# Designing a minibinder for a nucleotidyltransferase domain protein

The target, a nucleotidyltransferase domain-containing protein from Gammaproteobacteria: MLRKVFQQYPEIERVKLYGSRAKGTYNERSDIDLVAYGEQINRDIIAAVLLDLDDSDIPYQIDLQNYHDLKNRNLVDHIDRVGIEIFHRSTD

The starting 64-residue binder: NPPRAANLSPEERRELKLELYIPFMRRVEEIRRNYPGEEADRIIRELMRDFGEIIYELFFGEAQ

Predicted structure:
């Protein structure tokens, strides 16, 4: 389900799952917090992925951020330390 | 709260389990390999606090 969406966007090289508590905000609607890696990712790519995930049958509320746009250093450190890689594009 | 995983077909539940559970367990194993035991336990507790409910629902939530 998730992998099928990410594979459609060659700009996305990796995706990690991280905890919403590290965001420092309470978001009652976000169950799954994702961060995408890739030098070519832009705002339009993020929006397109979120729309595709929303159209899927996944019953969880999903947030997606571009890793390179993150400004919260504590969040970045958390993701680097404990983030769970759920997608890795195999390009050797 | 609306039922979450109960709205998935058996095939969709299995697919999502593989997409979330396998990487989760792989990460747990990596942490145990790369950190001292007390530090690894603390990080794993963080992961379980953040994601344990979703993992549990995917495995046991179909009776909802």
């Amino acid at each position: 389900m998730l992998r099928k969406v990410f594979q459609q966007y060659p700009e996305i090289e990796r995706v990690k799952l991280y905890g919403s508590r590290a965001k420092g905000t309470y978001n009652e609607r976000s169950d799954i917090d994702l961060v995408a890696y890739g030098e070519q990712i832009n705002r339009d790519i993020i929006a397109a992925v979120l729309l595709d995930l929303d159209d899927s049958d996944i019953p969880y509320q999903i947030d997606l951020q571009n890793y390179h746009d993150l400004k919260n250093r504590n969040l970045v450190d958390h993701i680097d330390r404990v983030g769970i890689e759920i997608f890795h594009r195999s390009t050797d | 709260n609306p039922p979450r995983a109960a709205n998935l077909s058996p095939e969709e539940r299995r697919e999502l389990k593989l997409e979330l559970y396998i990487p989760f367990m792989r990460r747990v194993e990596e942490i145990r390999r790369n950190y001292p035991g007390e530090e690894a336990d603390r990080i794993i507790r963080e992961l379980m606090r953040d994601f344990g409910e979703i993992i549990y629902e995917l495995f046991f939530g179909e009776a909802q």

The target site combines a largely nonpolar strand surface (Leu17 to Gly19, Ile84, Ile86) with the N-terminus, a helix bearing Arg81 and Val82, and loops bearing Asp31, Asp57, Pro59 and Tyr60. The binder covers it with two helices and an N-terminal loop.

All structures and effects here are computational predictions, unconfirmed by experiment. Each variant is compared with the parent sequence, the best design so far.

## 1. What does Glu12Lys do in the first helix?

Result: It is predicted to be neutral. Lysine keeps the contact with target Met1 and turns a like-charge pairing with target Asp57 into a salt bridge, yet brings no overall gain. The parent sequence stays.

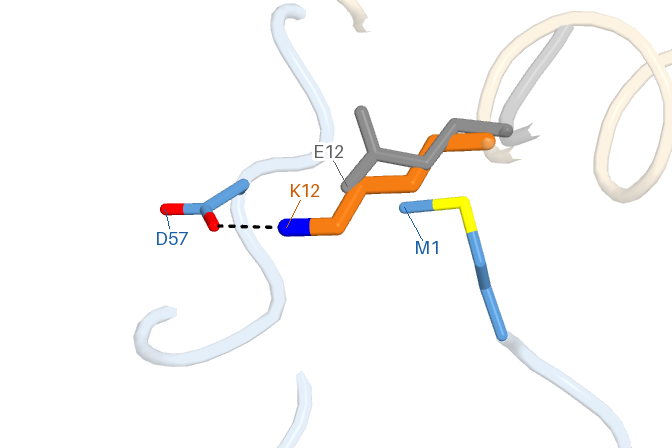
Glu12Lys beside target Met1 and Asp57, with the old side chain gray, the new one orange and target residues blue. In every panel, a dashed line is a polar contact in that particular model; a bond that most other predictions lack is treated as absent in the text.

## 2. Does Glu53Asp matter in the second helix?

Result: The variant scores level with the parent sequence and is not kept. Neither acid makes steady contact with the target here.

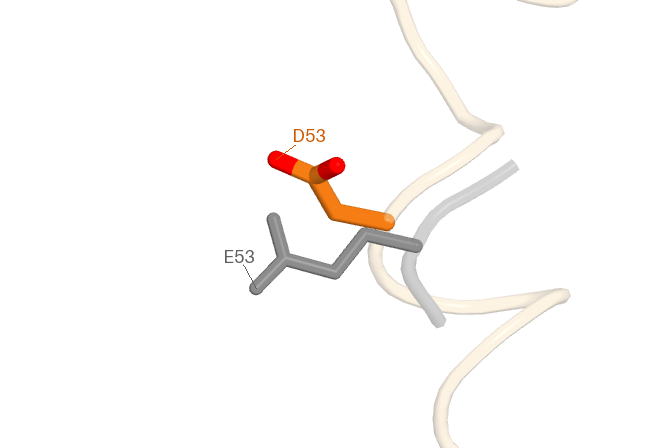
Glu53Asp, with no target residue close enough to draw.

## 3. How does Leu47Ala fare in the second helix?

Result: It scores above the parent sequence and replaces it. Leucine touches target Val82 and Ile84, alanine only Val82. Binder Asp50 gains a hydrogen bond to the backbone of target Gly19, and binder Arg27 trades a backbone bond to target Gly83 for one to Asp80. The smaller side chain may let the helix settle more favorably.

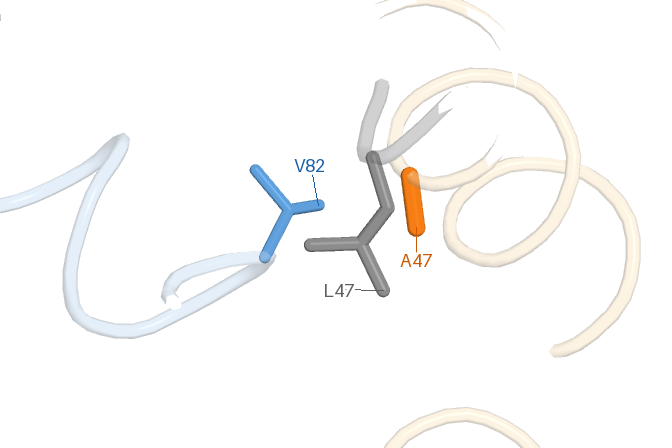
Leu47Ala near target Val82, with the old binder laid onto the new pose.

## 4. What follows from Leu8Met in the N-terminal loop?

Result: The mutation is predicted to be deleterious and is dropped. Both side chains lie against target Met1 and Pro59, so local contacts do not explain this. Among shifts elsewhere, binder Asp50 loses its bond to target Gly19, which may contribute.

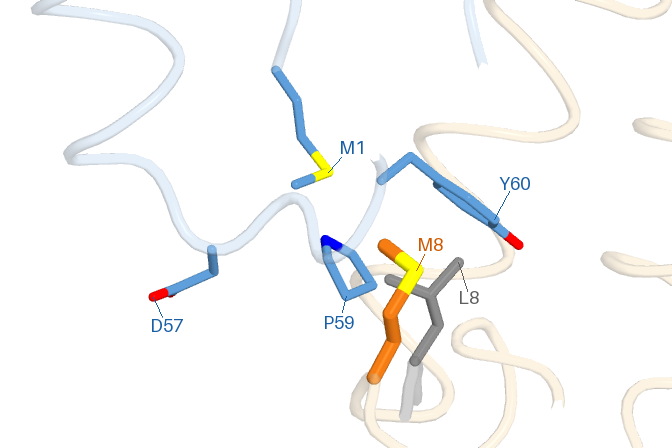
Leu8Met with target Met1, Asp57, Pro59 and Tyr60.

## 5. What about Leu20Ala, Asp50Phe, Glu57Ile and Gln64Asn together?

Result: The variant scores far below the parent sequence and is discarded. It cannot be placed reliably on the target. Phenylalanine cannot reproduce the hydrogen bonds from binder Asp50 to target Gly19 and His78, making it a plausible cause. In the parent sequence, binder Leu20 and Glu57 only graze the target and Gln64 has no steady contact, but no mutation is isolated.

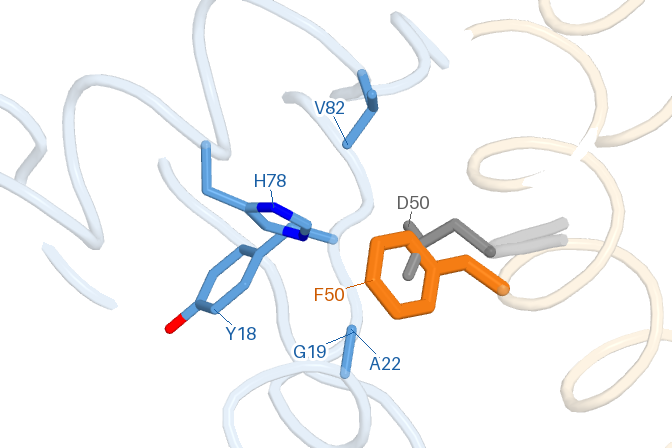
Asp50Phe with target Tyr18, Gly19, Ala22, His78 and Val82.

## 6. What is the effect of Arg45Ala in the second helix?

Result: It is predicted to be beneficial and is carried forward. Neither residue steadily touches the target, but a like-charge approach between binder Arg49 and target Arg21 disappears. Less positive charge may suit this arginine-bearing part of the target.

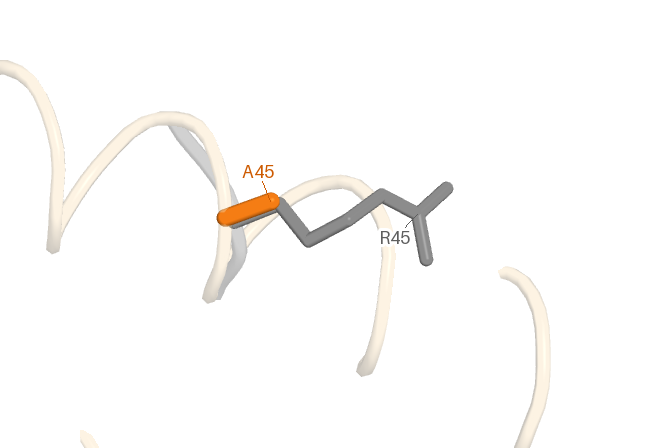
Arg45Ala, with no target residue within drawing range.

## 7. How do Lys17Phe and Glu53Asp perform as a pair?

Result: They score above the parent sequence, and both are kept. Binder position 17, in the first helix, makes no steady target contact either way, though binder Leu20 now rests against target Leu17. Binder Glu53 by now reaches target Arg21, and aspartate keeps that salt bridge while losing the packing and backbone bond. Glu53Asp was neutral on an earlier parent sequence, which hints at Lys17Phe without proving its role.

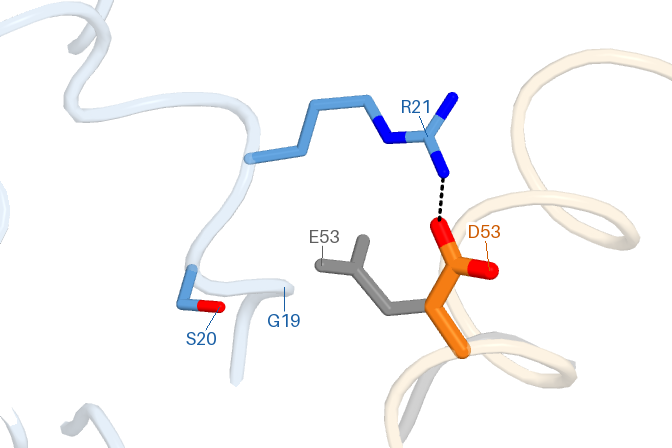
Glu53Asp near target Gly19, Ser20 and Arg21.

## 8. What happens with Ile31Lys in the first helix?

Result: It is predicted to be strongly deleterious and is rejected. Both residues merely brush target Arg81, and binder Asp50 stops packing against target His78. Lysine may be repelled by the arginine or may disturb the binder's own packing, but the contacts leave the large drop unexplained.

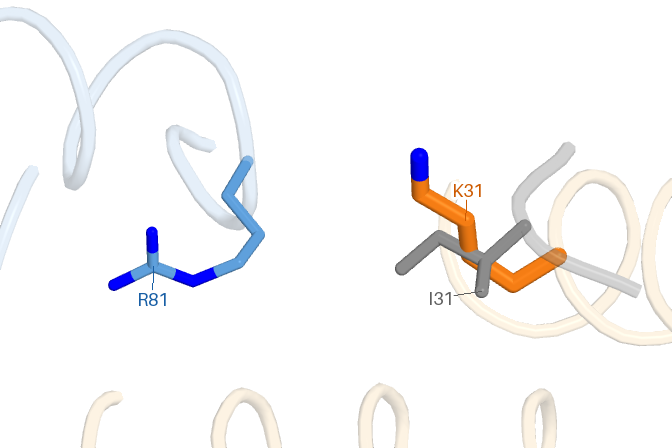
Ile31Lys beside target Arg81.

## 9. Does Tyr21Phe change anything in the first helix?

Result: The mutation is predicted to be neutral and is not adopted. Neither ring has a steady target contact, so the hydroxyl appears dispensable.

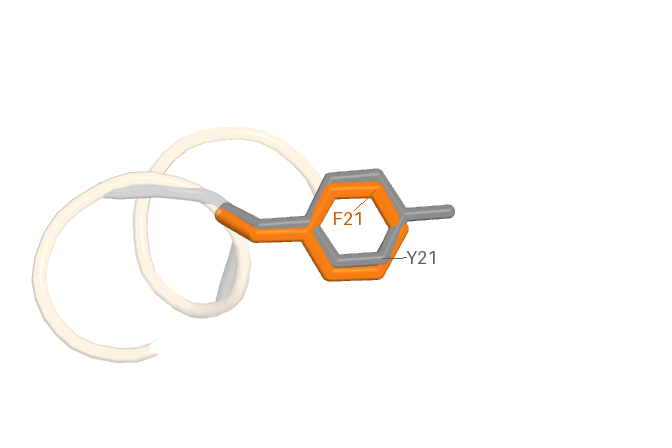
Tyr21Phe, with no target residue near enough to show.

## 10. What does Glu12Lys do in this parent sequence?

Result: It scores about the same, so the parent sequence stands. Lysine removes the like-charge pairing with target Asp57 but forms no salt bridge this time, and only skims target Met1.

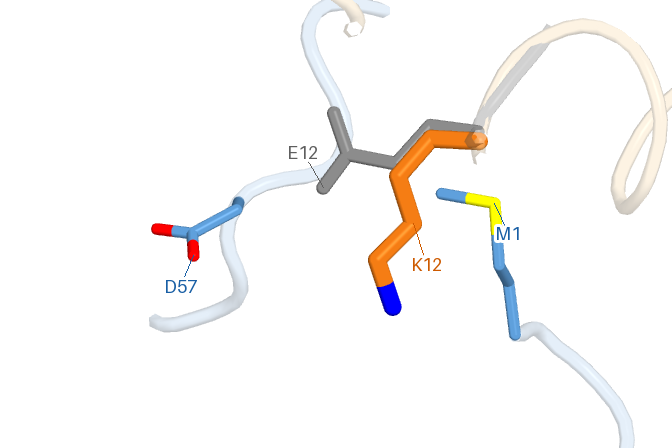
Glu12Lys with target Met1 and Asp57.

## 11. How does Phe24Val fare in the first helix?

Result: The variant scores far below the parent sequence and is dropped. Valine still touches target Ile84, but binder Leu20 loses target Leu17, and binder Arg4 and Asp50 also lose packing. The large ring probably supports the surrounding interface in a way that a small, branched side chain cannot.

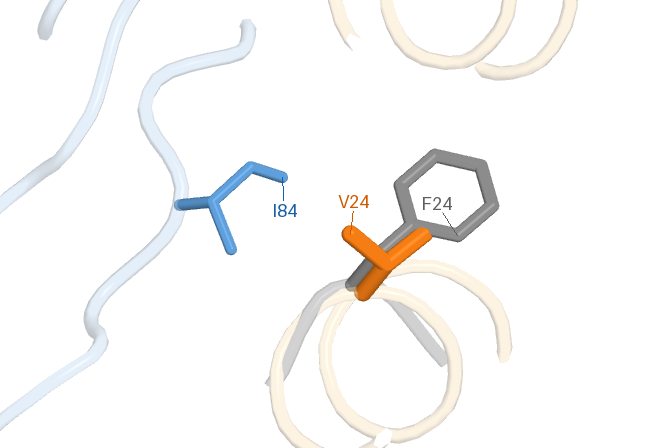
Phe24Val against target Ile84.

## 12. What comes of Asn7Leu, Leu8Met, Glu38Gly and Glu57His?

Result: The combination is predicted to be beneficial and becomes the parent sequence. In the binder's second helix, His57 packs against and hydrogen-bonds to target Asp31, which the like-charged glutamate only grazed. Binder Leu7 keeps the contact with target Pro59, Met8 adds target Tyr60, and position 38 has no steady contact. Histidine is an attractive explanation but is not isolated, and Leu8Met alone was deleterious earlier.

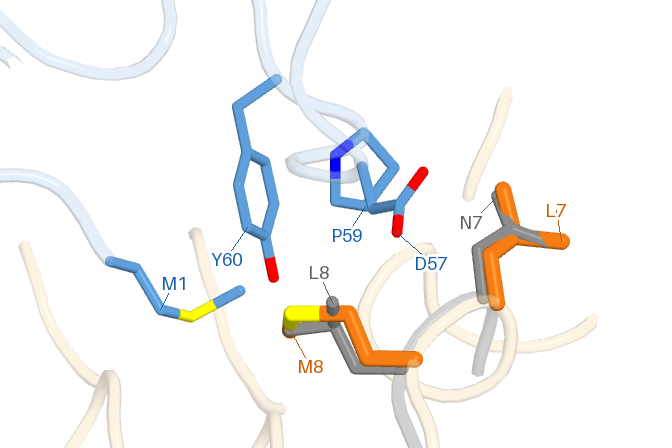
Leu8Met and Asn7Leu with target Met1, Asp57, Pro59 and Tyr60.

## 13. What do Asp50Arg and His57Glu do together?

Result: They score far below the parent sequence, and neither is kept. Binder Arg50 loses the hydrogen bonds to target Gly19 and His78, while binder Glu57 loses hold of target Asp31. Neighboring contacts with the target's His78 to Val82 stretch also go. Both charge changes look unsuitable, though their shares cannot be separated.

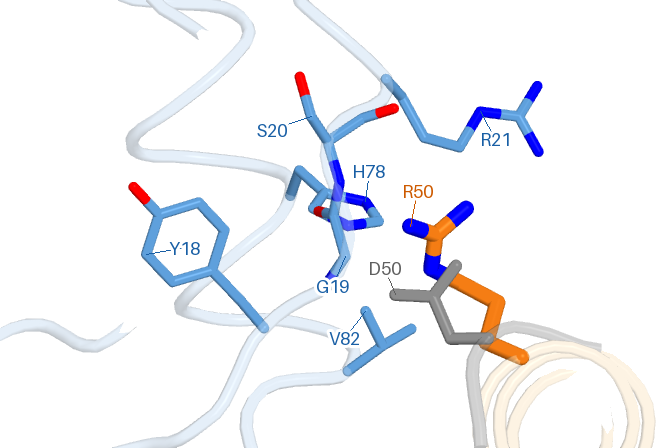
Asp50Arg with target Tyr18 to Arg21, His78 and Val82.

## 14. What is the effect of Leu58Tyr in the second helix?

Result: It is predicted to be strongly deleterious and is rejected. Leucine nestles against target Asp31, Ile32 and Tyr60. Tyrosine keeps the packing and backbone hydrogen bond with Tyr60 but loses Asp31 and Ile32, suggesting that its ring does not fit this recess.

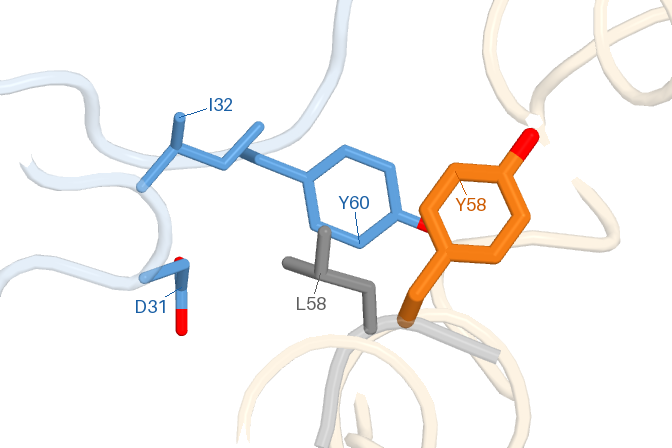
Leu58Tyr with target Asp31, Ile32 and Tyr60.

## 15. How do Glu12Lys and Val28Ile perform together?

Result: The pair scores level with the parent sequence and is set aside. Binder Lys12 forms the salt bridge with target Asp57, again without an overall gain. Position 28, in the binder's first helix, has no steady target contact with either side chain.

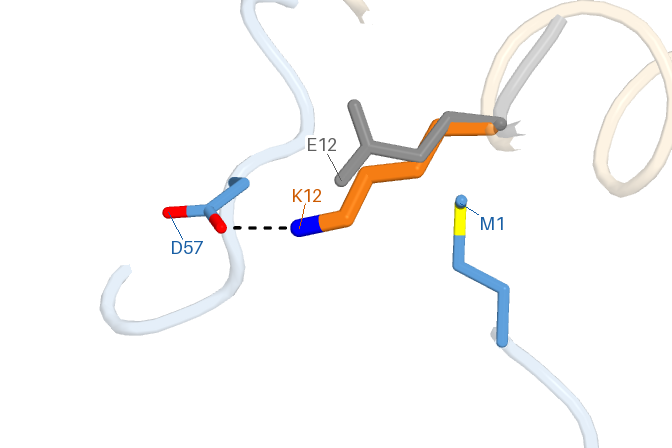
Glu12Lys near target Met1 and Asp57.

## 16. What about Glu46Gln with Leu58Tyr?

Result: This variant scores far below the parent sequence and is discarded. In the second helix, uncharged Gln46 keeps target Val82 but loses the salt bridge to target Arg81 and the hydrogen bond to His78. Binder Tyr58 again misses target Asp31 and Ile32. Since Leu58Tyr alone causes a large drop, the cost of Glu46Gln is uncertain.

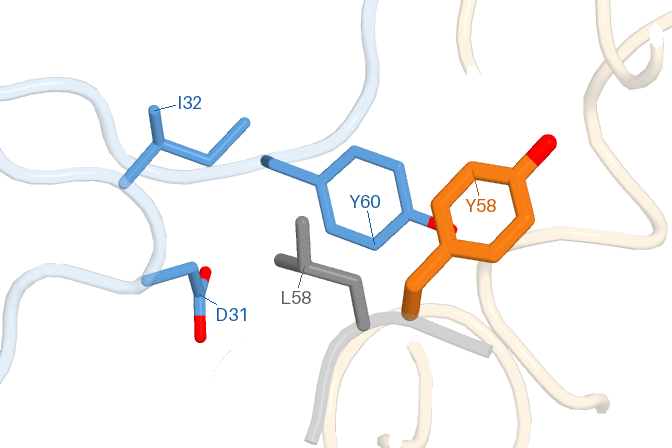
Leu58Tyr beside target Asp31, Ile32 and Tyr60.

## 17. What follows from Glu12Lys with Gly61Glu?

Result: The pair is predicted to be beneficial, and both mutations are kept. Binder Lys12 forms its salt bridge with target Asp57, and binder Arg4 gains a hydrogen bond to the backbone of target Pro59. Position 61, in the binder's C-terminal loop, has no steady contact. Because Glu12Lys has otherwise been neutral, an indirect effect of Gly61Glu, alone or in combination, seems likely.

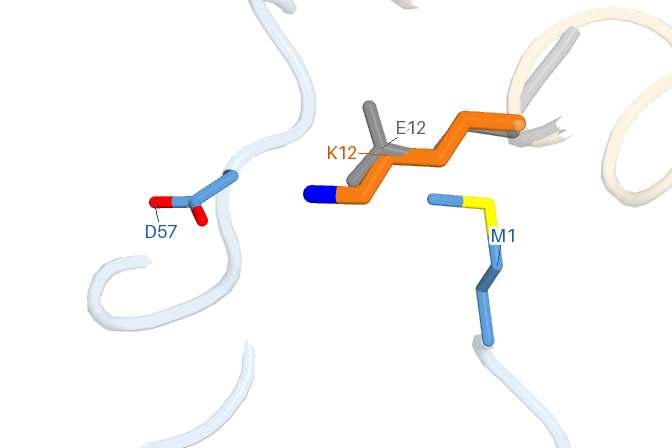
Glu12Lys alongside target Met1 and Asp57.

## 18. How do Arg49Trp and Leu58Ile fare in the second helix?

Result: They score below the parent sequence and are dropped. Binder Trp49 loses arginine's packing against target Arg21. Binder Ile58 keeps target Ile32 and Tyr60 but, like tyrosine, loses Asp31, and the bond from binder Arg4 to target Pro59 disappears. Either mutation could be responsible.

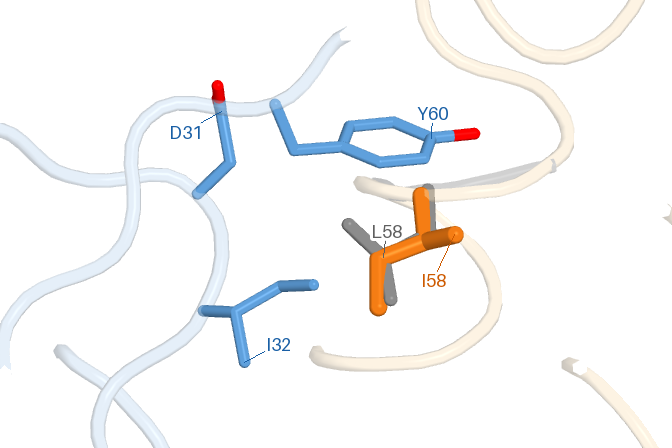
Leu58Ile with target Asp31, Ile32 and Tyr60.

## The final design

Variant 17 is the best overall: NPPRAALMSPEKRRELFLELYIPFMRRVEEIRRNYPGGEADRIIAEAMRDFGDIIYHLFFEEAQ

It scores far above the starting binder and has a confidently predicted interface. It carries Asn7Leu, Leu8Met, Glu12Lys, Lys17Phe, Glu38Gly, Arg45Ala, Leu47Ala, Glu53Asp, Glu57His and Gly61Glu.

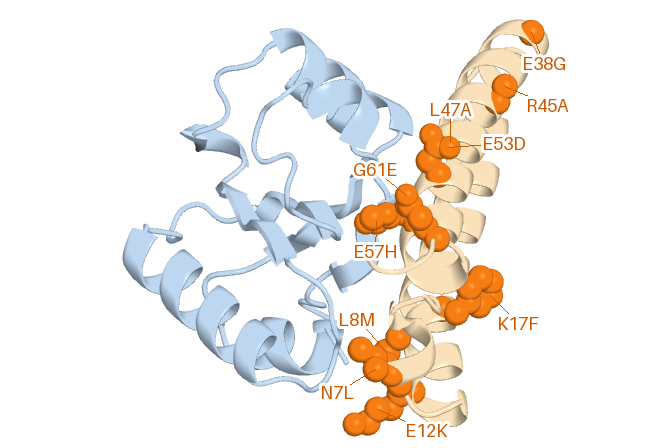
The final complex, with the target pale blue, the binder pale orange and side chains that differ from the start as orange spheres.

## What does this target want from a binder?

The predictions favor nonpolar side chains of the appropriate size: a large ring at binder position 24 against target Ile84, leucine at 58 against target Asp31, Ile32 and Tyr60, and a small residue at 47 against target Val82. Binder Leu16, Phe51 and Ile54 extend this surface, though they were never varied.

Around it, the modelled interface uses acids at binder positions 46, 50 and 53 to meet target Arg81, His78, the Gly19 backbone and Arg21. Binder Arg4 and His57 engage target Asp31, while binder Glu15 and Glu19 hold the target's N-terminal backbone. Support for these polar pairings comes from the structures and from combined mutations, so it is less direct.

The predictions argue against valine at binder position 24, tyrosine at 58, lysine at 31 and, less certainly, replacing Asp50 with a bulky or positive residue. They favor alanine over arginine at 45, despite the lack of direct contact, and give no reward for the salt bridge at position 12 on its own.